# Antibody Fv variants against bacteriohemerythrin

The target is bacteriohemerythrin from a candidate division WOR-3 bacterium.

Target sequence: MKIEFTDELLTYVPEMDNQHKKLVELVNKVSDLLKLGDTKTAMDILSKELKAYVDTHFDAEEKFMESIGFPKLESHRKIHEAFKKQVYEYVNSLKEGDIEAFREALSLTWSWLFNHIATVDKDYGIFAKEKGLI

Starting Fv, with each chain (H: and L:) numbered sequentially: VH: QVHLVQSGAEVKKPGASVKVSCKASGYTFTRYPIHWVRQAPGQRLEWMGWIYPKYGRTRYSQKFQDRVTITRDTSASTAYMELSSLRSEDTAVYYCALLGPGSRREDDTIWGQGTMVTVSS VL: DIVMTQSPDSLAVSLGERATINCKSSQNLSYSKDDADQLAWYQQKPGQPPKLLFYWASTRASGVPDRFSGSGSGTDFTLTISSLQAEDVAVYYCHQDLKLPFTFGGGTKVEIK

Here is the predicted structure of the unmutated complex.
């Protein structure tokens, strides 16, 4: 599976769009490694590198929303915490060598991120543009 | 402690320009938009415009659009408001401010001390 | 431009009594039904810059006494001082930051009767 960064994912906030592009790259990297049969590296990246980058991205996103006075910041934080609880716990429970469970975890991870970026994250971009901040 | 310190009072003649500075300290200068608001004696507060220092984006009230320029110097953590073609009705206190919901903790709103600009012949 | 209309222009209230200040906007102050109203209340004493009391209509700013409350939604908003104190003598302004240009109400002067 190859994911392309399309206009559907744009918030028009430059820092956030660059970070969203990096998330797509990391998901594709995991997917490519699975296709090559390098399951150990793919699992390490999903459970460590991608997780660490998502944490960094959510923090930067929340700081941006705070800086512009975005009124839905607290509900957005709750969505981030729900993602961490649901997805991280599932990924951390994966058994070594269970490649089908691992593919499902990757699909779940991307499904959450895509829906979040394409719907919820656009709200702060629209808000910022209407205020003349971007 | 968040602090906005403005330049001192100015007396100007009609037709002149004034440039008021607003030096920020105690926070990351680029994090919040800086508003400029004025208040003529006995009158309501009047929003003039703002700048978002992170991207350098400005917006102005239509009333002032032809005469106001707001700028920033990020290395000096300072915003500037310049108002040209001054008239007697521009006599007011000019404020810079961090308005709106910032941190829900200590720095929800901060105003500079104000700069009195008097326009008289 | 969004016009912000305050009433009354001035208000005299006995110490310990309730003061009620109204603010009406010419249009709805939220981006959608689920978004917070982009309405703030400020207190201004003579010779001082304004001080924030409430944002998002009813969210209390840091250090604002419990006797103050903000309420309302859409186009109709209220600032209430449940028991007026001497230090509450000031001019109160509502302010919208939904749409450019951001606008203030005309102010309500609160005095002790």

All structures and effects described here are computed, and none is measured in an experiment.

## The heavy-chain loops and the helix around target S67

Variant 1 combines H:P33I, H:Y52R and H:D107K, and ranks far worse than the starting design, our first reference. In the reference, H:P33 in CDR-H1 and H:Y52 in CDR-H2 both rest against target L133, and H:Y52 also hydrogen bonds to target S67. H:D107 in CDR-H3 has no stable contact. The variant cannot be placed reliably on the target, and no single substitution can be blamed.

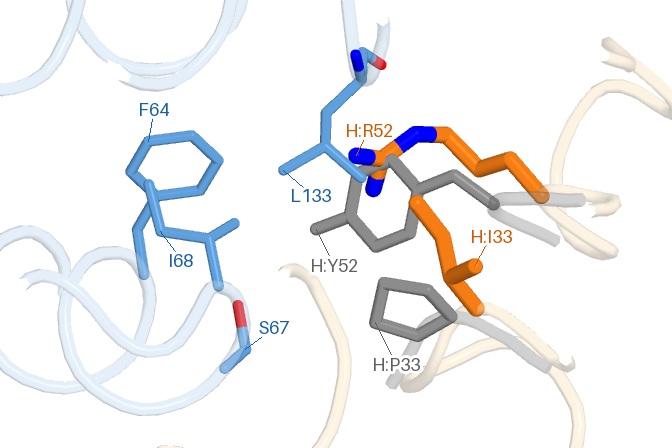
H:Y52R and H:P33I, overlaid on the earlier pose near target F64, S67, I68 and L133, with old side chains gray, new ones orange and target residues blue. Here and below, any dashes link polar atoms that lie close in one sampled model; some don't hold up in repeat predictions, and the text doesn't count them.

Variant 2, H:R31Y in CDR-H1, is strongly disfavored by the calculation. H:R31 forms a salt bridge with target E66 and a backbone hydrogen bond to S67, while the tyrosine version finds no dependable pose. Tyrosine cannot replace the charge pair, which may be an anchor in this arrangement.

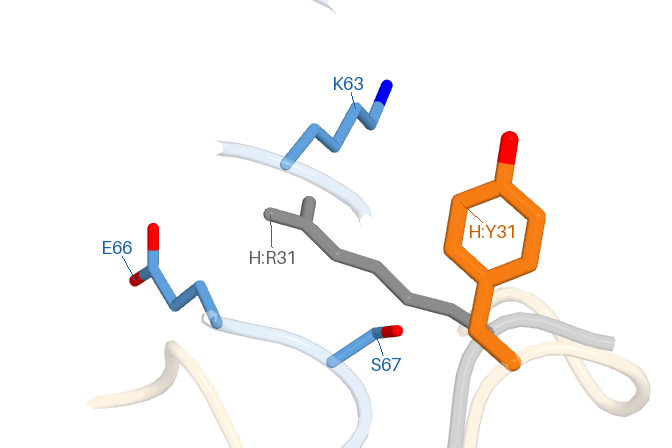
H:R31Y beside target K63, E66 and S67.

With H:Y52R alone, variant 3 comes out far behind in the prediction. Its placement is again uncertain. Trading the ring against target L133 for a flexible, charged chain appears not to be tolerated in the starting background.

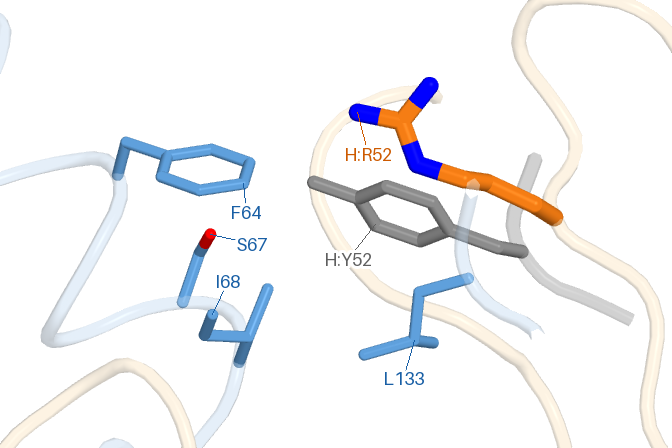
H:Y52R overlaid on the earlier pose, with target F64, S67, I68 and L133.

Variant 4 pairs H:R31Y with H:Y52R and is expected to reduce affinity sharply. Both replaced residues hydrogen bond to target S67 in the reference, and no reliable complex emerges without them. Neither substitution rescues the other.

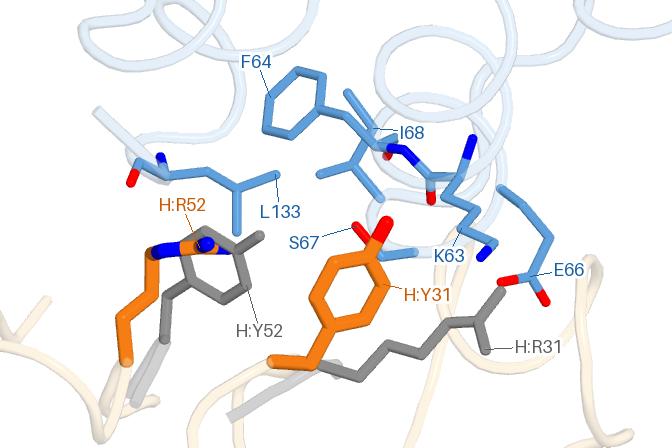
H:Y52R and H:R31Y overlaid on the earlier pose, with target K63, F64, E66, S67, I68 and L133.

Variant 5, H:S103G in CDR-H3, ranks level with the reference. The serine only grazes target E66, and glycine keeps no regular contact. Elsewhere, H:R59 gains a hydrogen bond to the target E130 backbone and L:D35 loses its salt bridge to target K72, among other shifts with no net effect. The starting design remains the reference.

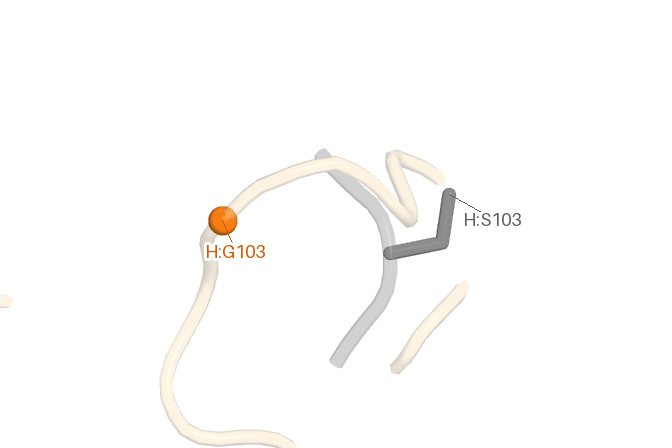
H:S103G with the old binder overlaid on the new pose, and no target residue near enough to draw.

Variant 6 carries H:P33I and H:Y52R, and is expected to enhance affinity. H:I33 keeps the nonpolar contact with target L133. H:R52 keeps the hydrogen bond to S67 and adds one to the L133 backbone. H:W50 shifts its packing from target K131 to G132, and H:R59 bonds to the I134 backbone, while H:R31 loses its bond to S67.

Since H:Y52R alone fares so badly, isoleucine may supply hydrophobic bulk that lets the arginine reach the backbone of the target's C-terminal tail. H:P33I is not tested alone, however. The only difference from variant 1 is the absence of H:D107K, so that substitution is harmful in this background. Variant 6 becomes the reference.

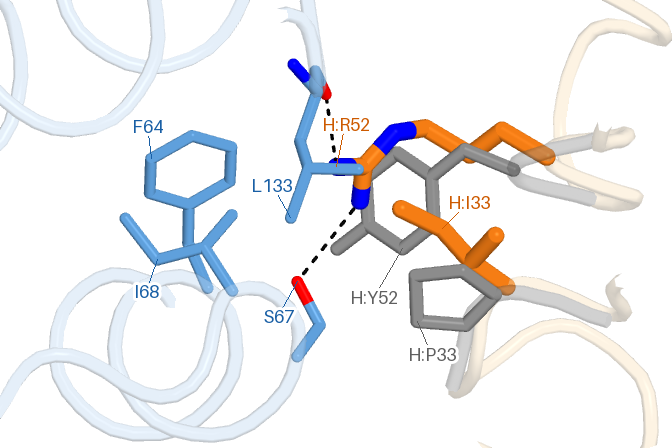
H:Y52R and H:P33I near target F64, S67, I68 and L133, with the old binder overlaid on the new pose.

Variant 7 applies H:R31Y to this reference and comes out ahead in the prediction. Here H:R31 lies against target K63 instead of pairing with E66, and the tyrosine takes over that contact. With no salt bridge to give up at this position, unlike in variant 2, a neutral ring plausibly suits the lysine better than another positive charge. L:D35 loses its bridge to target K72, but the substitution is carried forward.

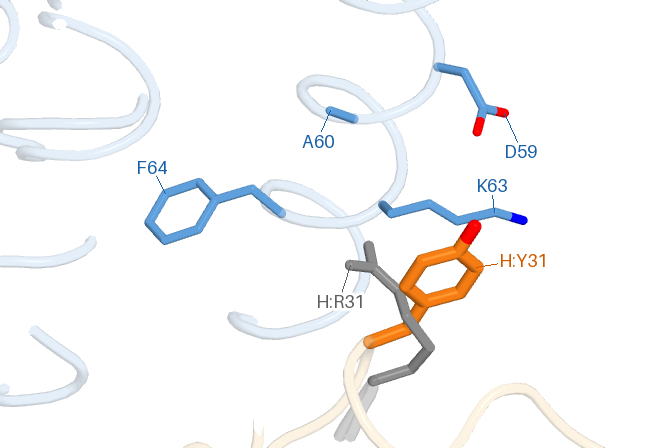
H:R31Y beside target D59, A60, K63 and F64.

## CDR-H3, CDR-H2 and CDR-L1 around the rim

Variant 8 makes three CDR-H3 substitutions, H:S103G, H:E106G and H:T109V, and ranks far worse. Only H:S103 reaches the target in the reference, brushing E66, and the variant has no trustworthy pose. Direct contacts do not explain this, although two new glycines could loosen the loop.

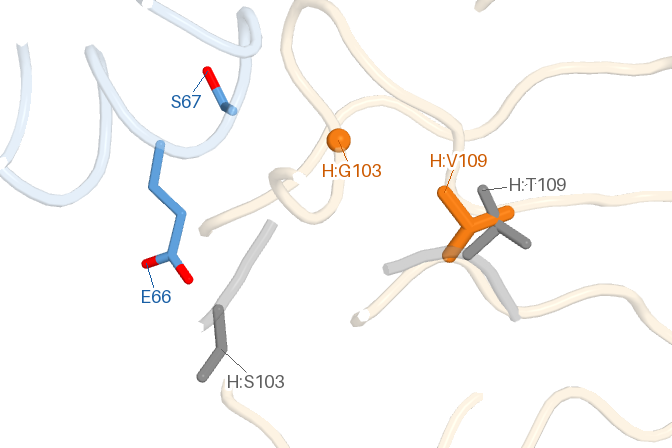
H:S103G and H:T109V overlaid on the earlier pose, with target E66 and S67.

Variant 9, H:K54T in CDR-H2, leaves predicted affinity about unchanged. The lysine lies along target E15 and forms a salt bridge with it, whereas threonine makes no lasting contact. The bridge seems dispensable, as solvent-exposed charge pairs often are. The reference stays.

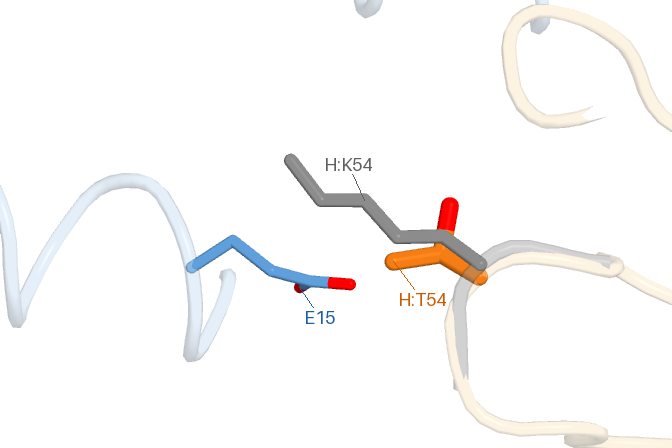
H:K54T beside target E15.

Variant 10 combines H:K54T, H:D107K and L:D34Y, and is favored by the calculation. In CDR-L1, L:D34 has no stable contact, but L:Y34 nestles against target F70, P71, K72 and F127. An aromatic ring suits this largely nonpolar patch. H:T54 now touches target E15, and position H:107 stays off the target. H:Y31 gains contact with target A60, and the hydrogen bond to S67 passes from H:R52 to the H:I33 backbone.

The new tyrosine is the most visible gain, but it is not isolated and cannot take sole credit. All three substitutions enter the reference.

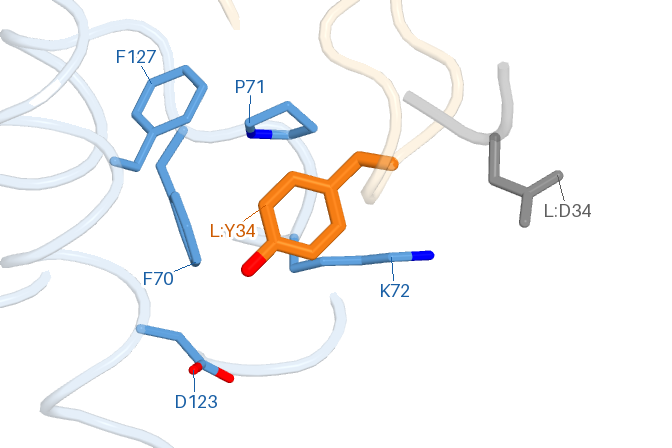
L:D34Y among target F70, P71, K72, D123 and F127, with the old binder overlaid on the new pose.

## CDR-H1 and CDR-H2 along the helices and tail

Variant 11, with H:I33L, H:Y55F and H:R57T, falls far behind in the prediction. H:L33 still meets target L133 but lacks the backbone bond to S67. H:F55 keeps the tyrosine's contacts with target P14 and E15. H:T57 gives up both the arginine's packing against I134 and its bond to that backbone. H:R52 also loses its I134 contact and a salt bridge to E15. A looser hold on the tail is a likely cause, though the individual effects cannot be separated.

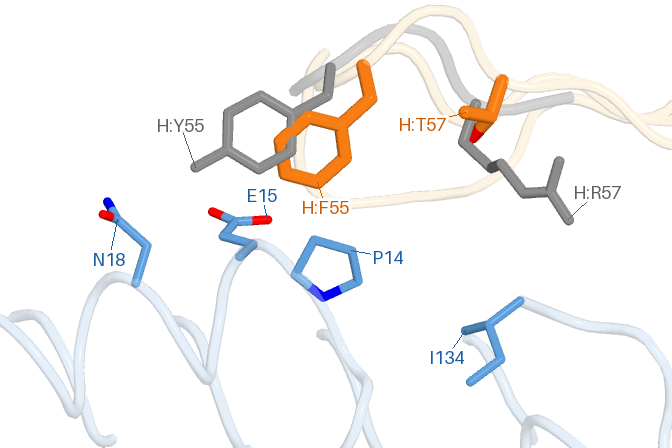
H:Y55F and H:R57T near target P14, E15, N18 and I134.

For variant 12, H:Y31R with H:R59K, the calculation expects a large reduction in affinity. H:R31 keeps contact with target K63 but not A60. H:K59 bonds to the I134 backbone, where the arginine only skims G132 and I134. The H:R52 bridge to E15 and the H:I33 bond to S67 disappear, although H:R52 regains its own bond to S67. The result agrees with the preference for tyrosine in variant 7, but H:R59K may contribute.

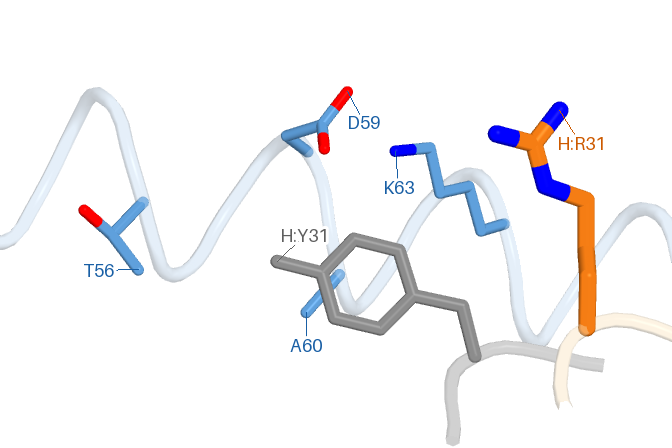
H:Y31R beside target T56, D59, A60 and K63.

## Positions at the edge of the interface

Variant 13, L:S30L in CDR-L1, ranks better and becomes the reference. Neither serine nor leucine makes a consistent contact with the target, so the contacts offer no explanation. An indirect effect on the loop carrying L:Y31 and L:Y34 is possible.

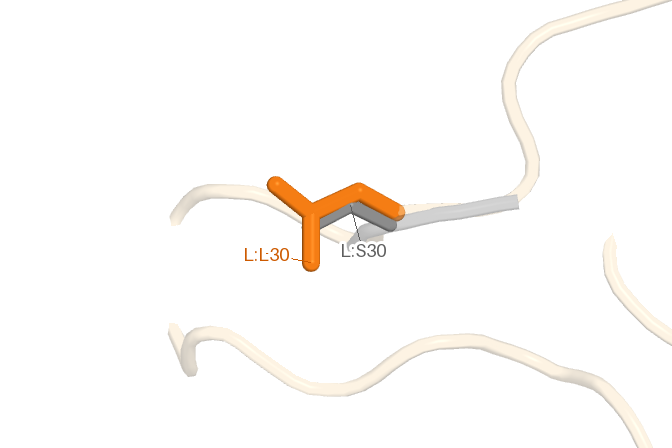
L:S30L, with no target residue near enough to draw.

Variant 14 restores the original aspartate through H:K107D and is disfavored by the calculation. Neither side chain engages the target, yet H:Y31 loses target D59, H:R52 loses I134, and the S67 hydrogen bond moves from H:I33 back to H:R52. Lysine therefore helps here and is retained, in contrast to its effect in variant 1. Its influence is probably indirect and depends on the surrounding sequence.

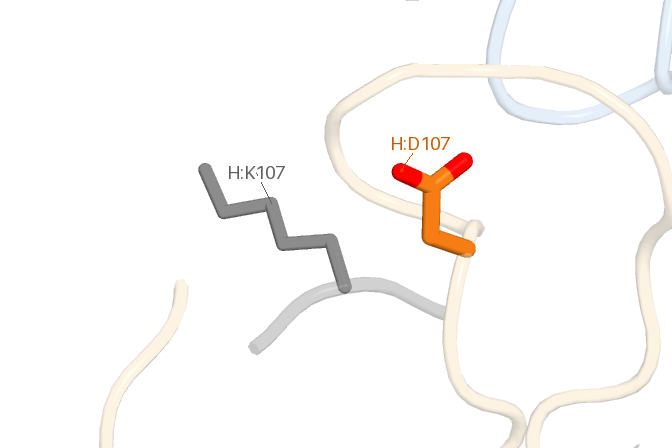
H:K107D with the old binder overlaid on the new pose, and no target residue near enough to draw.

Variant 15 revisits H:S103G and comes out even in the prediction. Serine lightly touches target E66 and R77, while glycine makes a backbone hydrogen bond to E66. Meanwhile, H:I33 trades its bond to S67 for simple packing. As in variant 5, the serine side chain seems to matter little, and the reference is unchanged.

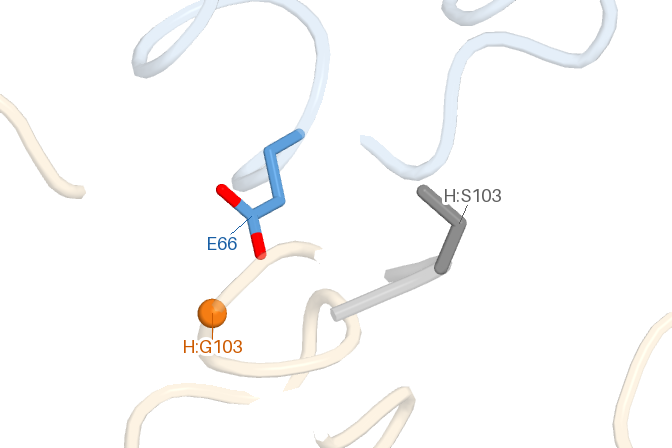
H:S103G near target E66, with the old binder overlaid on the new pose.

Variant 16, H:R57K, ranks about the same as the reference and is not adopted. Arginine hydrogen bonds to the target I134 backbone, which lysine only just reaches. That bond alone appears inessential, so its loss is unlikely to account for variant 11 by itself.

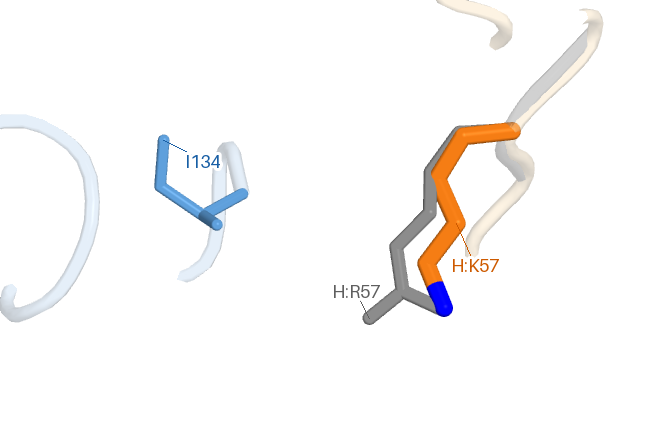
H:R57K beside target I134.

## The complete interface

The best design is variant 13, which ranks far better than the start and has a confidently predicted interface. It carries H:R31Y, H:P33I, H:Y52R, H:K54T, H:D107K, L:S30L and L:D34Y.

Final sequence: VH: QVHLVQSGAEVKKPGASVKVSCKASGYTFTYYIIHWVRQAPGQRLEWMGWIRPTYGRTRYSQKFQDRVTITRDTSASTAYMELSSLRSEDTAVYYCALLGPGSRREKDTIWGQGTMVTVSS VL: DIVMTQSPDSLAVSLGERATINCKSSQNLLYSKYDADQLAWYQQKPGQPPKLLFYWASTRASGVPDRFSGSGSGTDFTLTISSLQAEDVAVYYCHQDLKLPFTFGGGTKVEIK

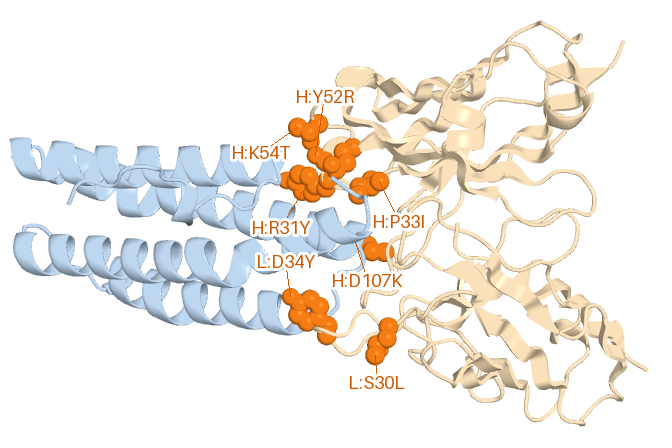
The whole final complex, with the target pale blue, the binder pale orange and side chains that differ from the start as orange spheres.

## What the predictions favor for this target

At the target's G132 to I134 tail, the predictions favor hydrophobic packing together with hydrogen bond donors for the backbone. H:I33 and H:W50 supply the packing, while H:W50 and H:R52 bond to the backbone and H:R52 also pairs with target E15. Arginine at H:52 is favored only alongside isoleucine at H:33.

Aromatic side chains suit both flanks. H:Y31 covers target D59, A60 and K63, provided the pose no longer relies on an arginine there bridging to E66, and H:Y32 hydrogen bonds to E66. L:Y34 covers target F70, P71, K72 and F127. Nearby, L:Q38 and the acidic L:D97 hold target K131, although neither is varied.

Positions H:54, H:57 and H:103 tolerate the single substitutions tried. H:K107 and L:L30 are favored in the later designs without touching the target. The calculations argue against returning H:107 to aspartate, against the combined glycine-rich change to CDR-H3, and against altering H:33, H:55 and H:57 or H:31 and H:59 together as tried here. They also caution against judging a substitution outside its background, since H:R31Y, H:Y52R and H:D107K are each disfavored in one setting and part of the best design in another.